User: What chemical problem does this site on a tail assembly chaperone, from an unclassified Caudoviricetes phage, pose for a 77-residue minibinder?

Target: MASTKNEVPDFDALEGHEIFKPVDTLRPSQRLRLTAKVLPMVDDSDEFTDENMAVLADMTEFLEDNGYIADLDAWTRFFSTHGIEGAITLATAYAGEATGAKQ

Starting binder: MLSERERRLARYSIYRLFFILIRRALERGRSGGAELLFRYVRYYEPDFERYIDEVISDPAARERYRRLLRRFLERFA

Advisor: The binder must cover greasy helical surfaces while accommodating the charged, largely acidic residues around them. Burying a hydrocarbon side chain is generally favorable, but burying an unpaired charge is costly. Every structure here is computed, and every binding verdict is a prediction from those models, not a measurement.

User: Is I14M with Y15W harmful or helpful?

Advisor: Very harmful, the prediction says. Binder Ile14 nestles among the target's Val38, Thr92, Ala95 and Gly96, while Tyr15 has no consistent partner. The variant cannot be placed reliably. A compact, branched side chain may fit that hollow better than methionine, but either mutation could be responsible.

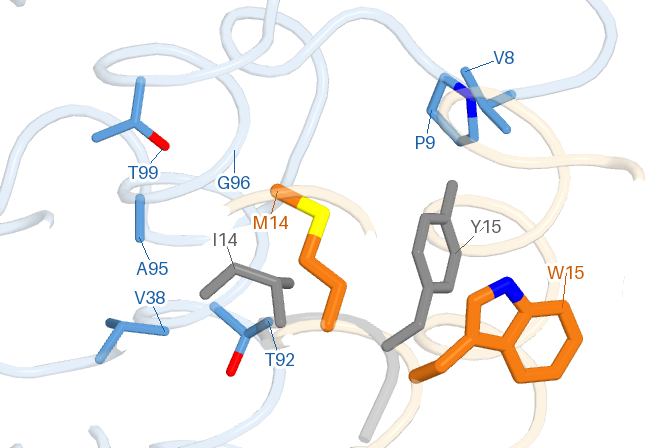
I14M and Y15W near target Val38, Thr92, Ala95 and Gly96, with old side chains gray, new ones orange and target residues blue. Only one of the repeated predictions is pictured each time, with dashes for its possible hydrogen bonds; the text counts only contacts that most of the models share.

User: State how E4Y, R7I and R64L alter the interaction.

Advisor: The predicted interaction is greatly diminished, with no trustworthy binding mode. In the binder, Glu4 has no regular contact, Arg7 grazes target Thr99 and Gly100, and Arg64 brushes target Asp46. Such light contacts don't explain so large a loss.

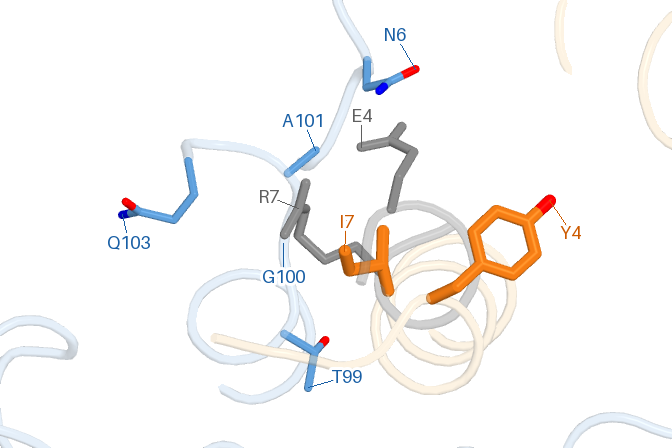
R7I and E4Y, laid onto the parent's pose, near target Thr99, Gly100 and Ala101.

User: Any binding benefit from I14Q with Y15I?

Advisor: None; the pair is a severe predicted liability, with no dependable placement. Glutamine would bring a polar amide to the largely nonpolar hollow that binder Ile14 fills, though Y15I may contribute too.

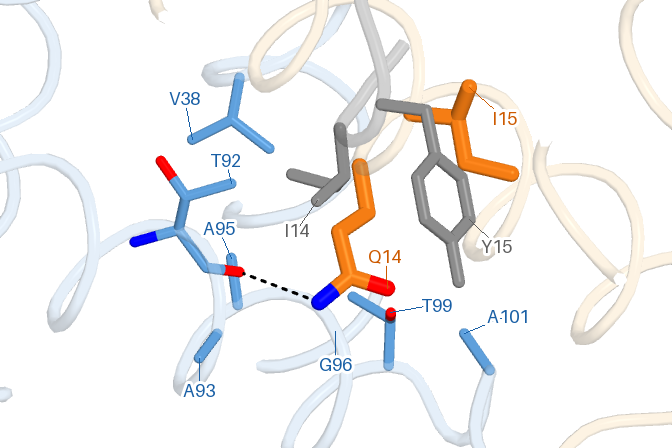
I14Q and Y15I beside target Val38, Thr92, Ala95 and Gly96.

User: Would R23N, R28Q and L37P likely compromise the binder's hold?

Advisor: Yes, the modelled hold weakens. Binder Asn23 still meets target Phe48, and Pro37 still meets target Thr89, but Gln28 gives up arginine's salt bridge to target Glu85. Binder Gly33 also loses its backbone hydrogen bond to target His82, perhaps because proline distorts the second helix. A new bridge from binder Arg64 to target Asp46 apparently doesn't compensate.

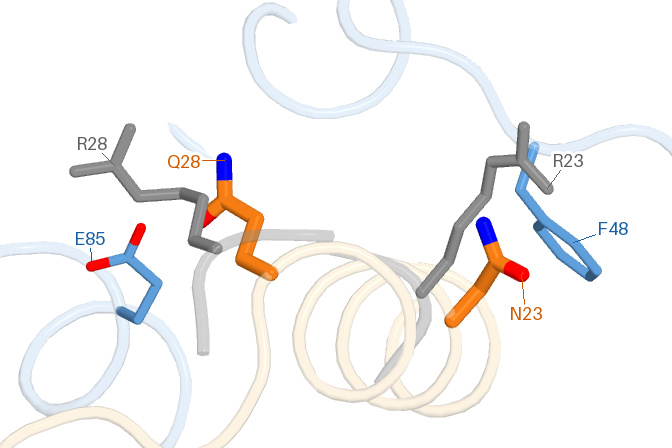
R23N and R28Q with target Phe48 and Glu85.

User: Would I regret ordering S13A, Y15H and L36Y, binding-wise?

Advisor: No, predicted binding improves, and this becomes the parent sequence. Binder Ala13 settles against target Val38 and Met41, which serine only skimmed, and His15 reaches target Lys102. Tyr36 keeps leucine's contacts with target Phe78, Gly86 and Thr89, adds His82 and Leu90, and hydrogen-bonds to the Glu15 backbone. A broad ring with a polar tip seems suited to that patch, although the mutations share the credit.

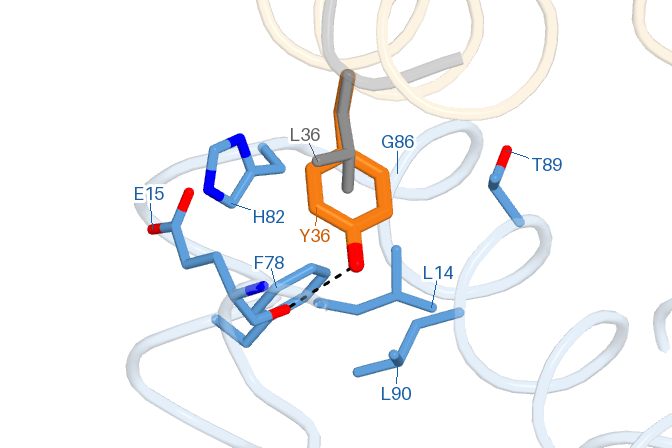
L36Y among target Glu15, Phe78, His82, Thr89 and Leu90.

User: Does L17M compromise binding relative to the parent sequence?

Advisor: Yes, drastically, in the prediction. Binder Leu17, on the first helix, sits against target Met41, Leu56, Met59 and Thr92; with methionine, no reliable arrangement emerges. Both are hydrophobic, so leucine's branched shape and lower flexibility probably matter.

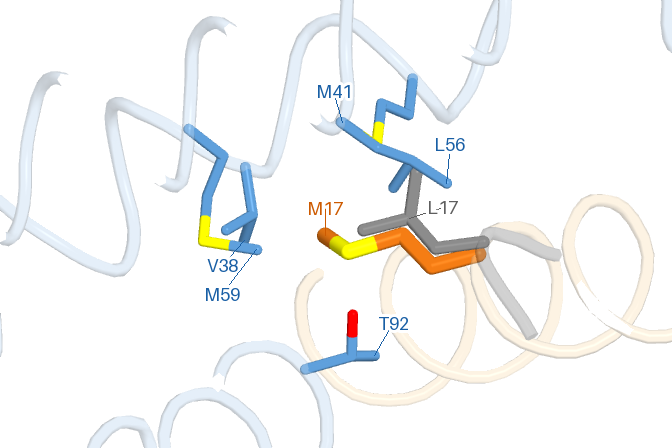
L17M with target Met41, Leu56, Met59 and Thr92.

User: Is Y40F harmful or helpful?

Advisor: Harmful, by prediction. The binder's ring still rests on target Leu14 and Ala93, but removing the hydroxyl removes its hydrogen bond to target Lys102. That bond probably matters, and a salt bridge gained between binder Arg28 and target Glu85 doesn't make up the difference.

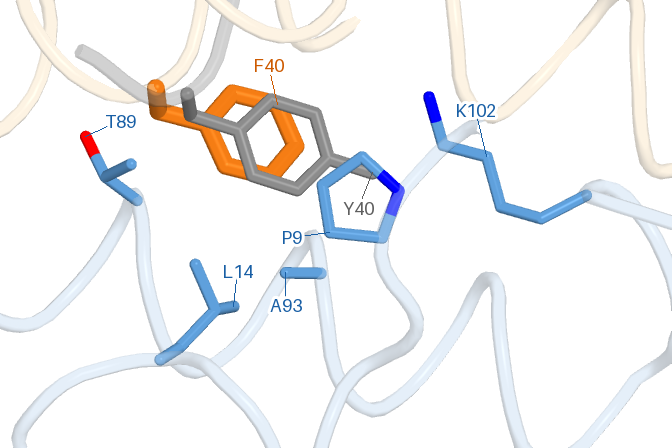
Y40F near target Leu14, Ala93 and Lys102.

User: How does A61R alter the interaction?

Advisor: The computed interaction is enhanced, so Arg61 joins the parent sequence. On the binder's third helix, alanine touches target Asp46, whereas arginine reaches Asp44 and hydrogen-bonds to its backbone. A long, positive side chain plausibly suits this acidic loop. Binder Tyr43 also picks up target Ala13, and binder Leu17 trades target Met59 for Val38.

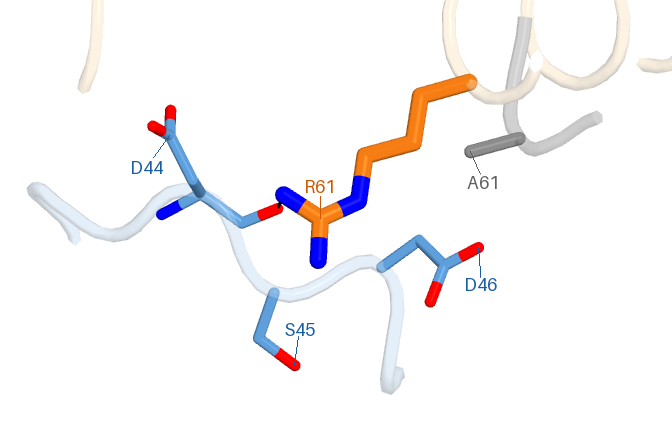
A61R beside target Asp44, Ser45 and Asp46.

User: Is there any benefit from M1D, Y44R and F48Y?

Advisor: No, they are a major predicted liability, leaving the binder's position uncertain. Binder Met1 and Phe48 hardly reach the target, but Tyr44 lies against target Pro9, Leu14 and Lys102 and hydrogen-bonds to the Phe11 backbone. Replacing that ring with a positive charge near lysine is the likeliest cause, though it isn't isolated.

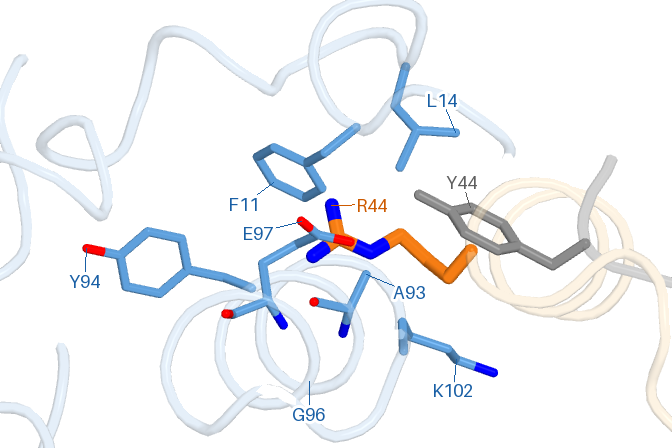
Y44R, laid onto the parent's pose, near target Phe11, Leu14 and Lys102.

User: Would L17W with F18T loosen the hold?

Advisor: Yes, the expected hold is far weaker. Binder Trp17 keeps target Leu56 but leaves Val38, Met41 and Thr92 for Asn52 and Val55, suggesting it is too bulky for leucine's place. Binder Phe18 covers target Thr92 and Ala93, while the smaller threonine only grazes Thr92.

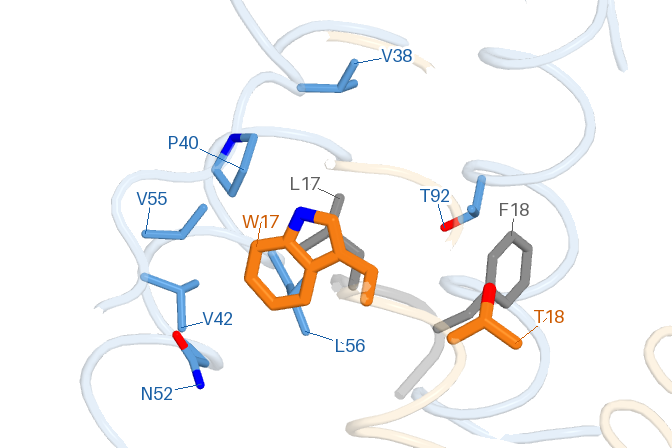
L17W and F18T with target Val38, Asn52, Val55, Leu56 and Thr92.

User: Are R11A and Y65R something I'd regret ordering?

Advisor: No, modelled binding improves, and both enter the parent sequence. Binder Ala11 touches target Ala101 just as arginine does. Arg65 keeps tyrosine's contact with target Asp46 and adds a salt bridge, while binder Phe19 and Ile20 also meet that aspartate. Charge pairing is an appealing explanation, but R11A may help too.

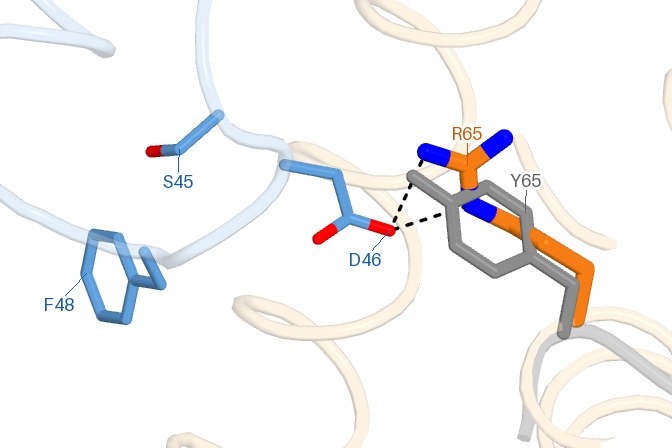
Y65R near target Ser45, Asp46 and Phe48.

User: Do L9V, A11D and G33I compromise binding relative to that parent?

Advisor: Yes, the predicted loss is large. Binder Val9 shifts from target Val42 to Leu39, and Asp11 puts a charge against target Ala101. Ile33 meets target Glu85 and Gly86 but lacks glycine's backbone hydrogen bond to His82. Its bulk may prevent a close approach, and binder Ile14 also loses target Thr92.

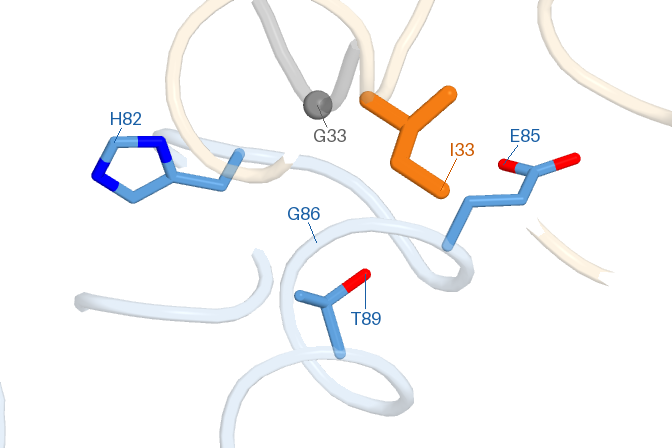
G33I beside target His82, Glu85 and Gly86.

User: Are A11R, I14R and I20M harmful or helpful?

Advisor: Strongly harmful, according to the model. Binder Arg14 retains only target Thr92 from isoleucine's hollow, Met20 keeps target Asn52 but loses Asp46 and Leu56, and Arg11 has no lasting contact. Earlier parents carry Arg11, so suspicion falls mainly on the others, especially a charge at a nonpolar position.

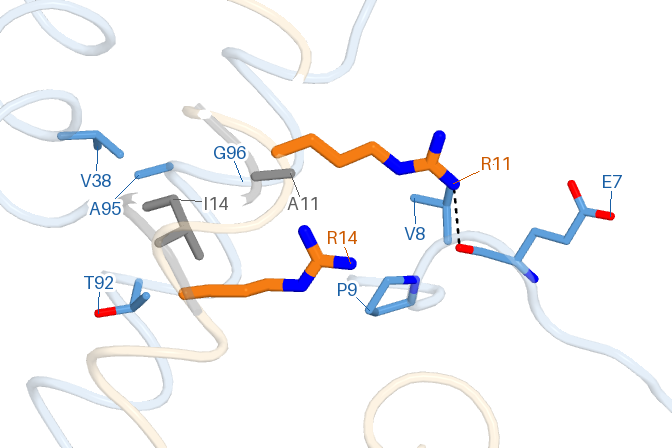
I14R and A11R near target Val38, Thr92, Ala95 and Gly96.

User: State what I14S, F18W and R24V do to the interaction.

Advisor: The predicted interaction is sharply diminished, with no credible docked structure. In the binder, serine would underfill Ile14's hollow, tryptophan might crowd Phe18's place, and valine cannot form Arg24's salt bridge to target Glu85. Their effects can't be separated.

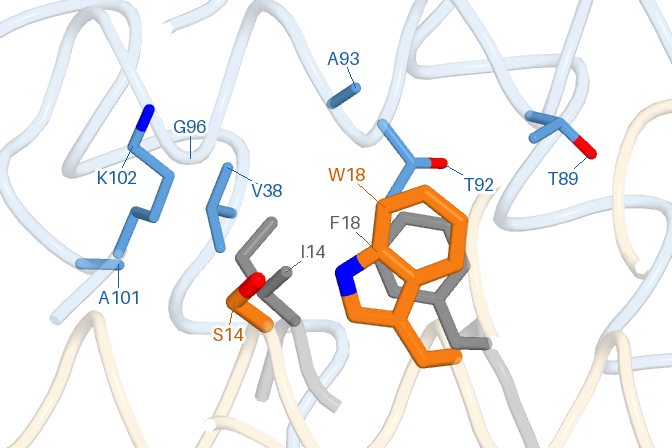
I14S and F18W with target Val38, Thr92, Ala93 and Gly96.

User: Any gain from R16H with A34R?

Advisor: None; predicted binding falls. Binder His16 keeps arginine's contact with target Asp43 and adds a hydrogen bond to its backbone, while Arg34 bridges to target Glu85, which alanine scarcely reaches. However, binder Ala13 loses target Met41 and Val42, and Leu9 loses Val42. The lost hydrophobic contact may outweigh the polar gains.

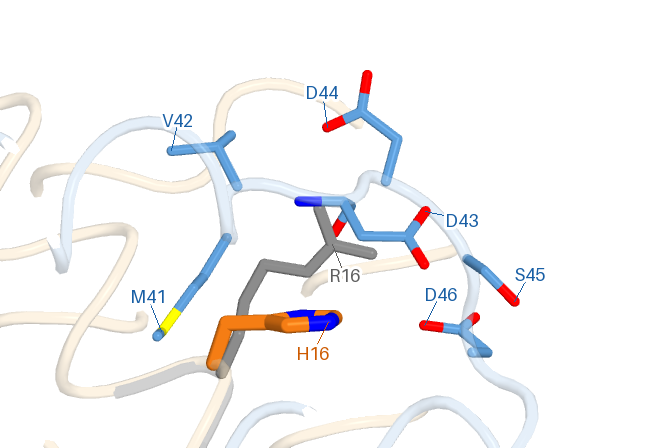
R16H alongside target Met41, Val42 and Asp43.

User: Would F18V, R24Y and D47L likely compromise the hold?

Advisor: Yes, the computed hold is much weaker. Binder Val18 loses target Ala93 and only skims Thr92. Tyr24 and Leu47 keep their neighbors but forfeit salt bridges to target Glu85 and Lys102, respectively. Binder His15 and Tyr40 also lose their hydrogen bonds to that lysine, suggesting its polar partners depend on each other.

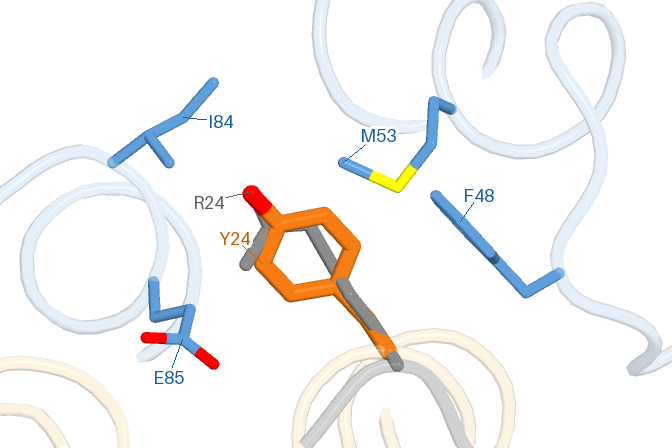
R24Y with target Phe48, Met53 and Glu85.

User: Would I regret ordering Y12F?

Advisor: Not really; predicted binding is about unchanged, and the parent sequence keeps tyrosine. Either ring at binder position 12 leans on target Val42, with phenylalanine also touching Asp43. This hydroxyl seems dispensable, unlike the one on binder Tyr40.

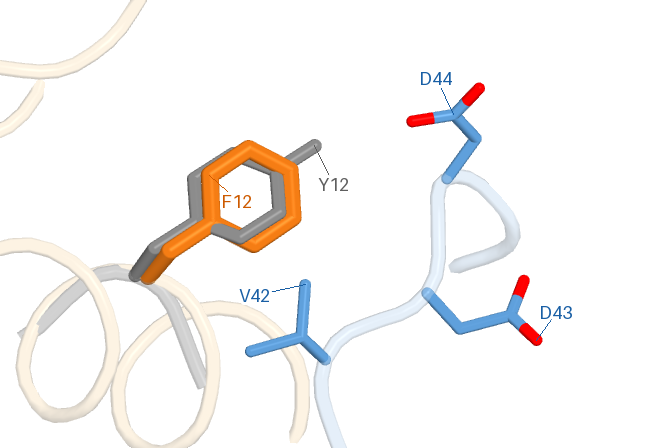
Y12F near target Val42, Asp43 and Asp44.

User: Does L17M with F18N compromise binding relative to the parent sequence?

Advisor: Yes, heavily, in the model. Binder Met17 keeps leucine's neighbors here, while Asn18 loses target Ala93 and hardly reaches Thr92. Losing the ring probably hurts, but L17M alone also fares badly in an earlier parent, so preserved contacts don't clear it.

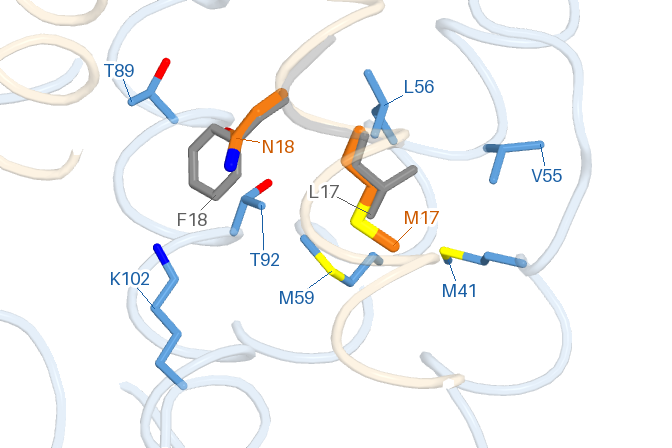
L17M and F18N among target Met41, Leu56, Met59 and Thr92.

User: Which design is best overall?

Advisor: The one combining S13A, Y15H, L36Y, A61R, R11A and Y65R. Its predicted binding is far better than the start's, and its interface is modelled with confidence.

Best binder: MLSERERRLAAYAIHRLFFILIRRALERGRSGGAEYLFRYVRYYEPDFERYIDEVISDPARRERRRRLLRRFLERFA

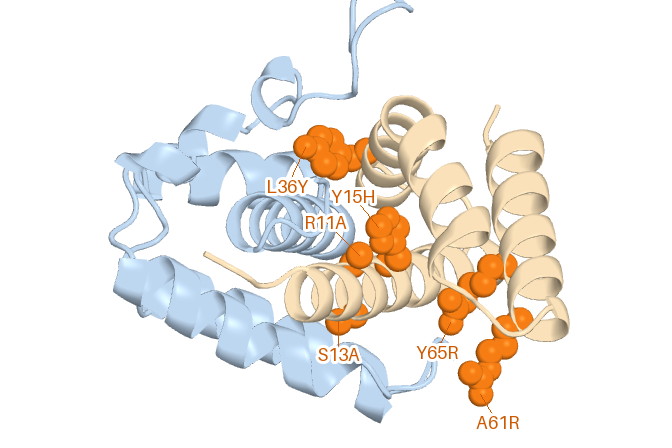
The whole final complex, with the target pale blue, the binder pale orange and side chains that differ from the start as orange spheres.

User: What does this target want from a binder?

Advisor: The predictions favor a closely fitted hydrophobic face on the binder's first helix: small Ala13, branched Ile14 and Leu17, and aromatic Phe18, supported by Ile20 and Leu21. Only Leu17 among these is changed alone, but every step replacing residue 14, 17 or 18 fares far worse.

On the second helix, they favor Gly33 close to target His82, and tyrosines at 36, 40 and 44 that combine ring contact with hydrogen bonding. Around the edge, they favor complementary partners: binder His15, Tyr40 and Asp47 for target Lys102, binder Arg24 for target Glu85, and binder Arg23 and Arg65 for target Asp46. Binder Arg61 helps near that acidic loop, although its contact doesn't persist in the best design.

The models argue against charged, polar or ill-fitting side chains in the hydrophobic center, bulk or proline where the second helix approaches the target, and removing Lys102's partners. An added salt bridge is not expected to be enough when it comes at the cost of nonpolar contact.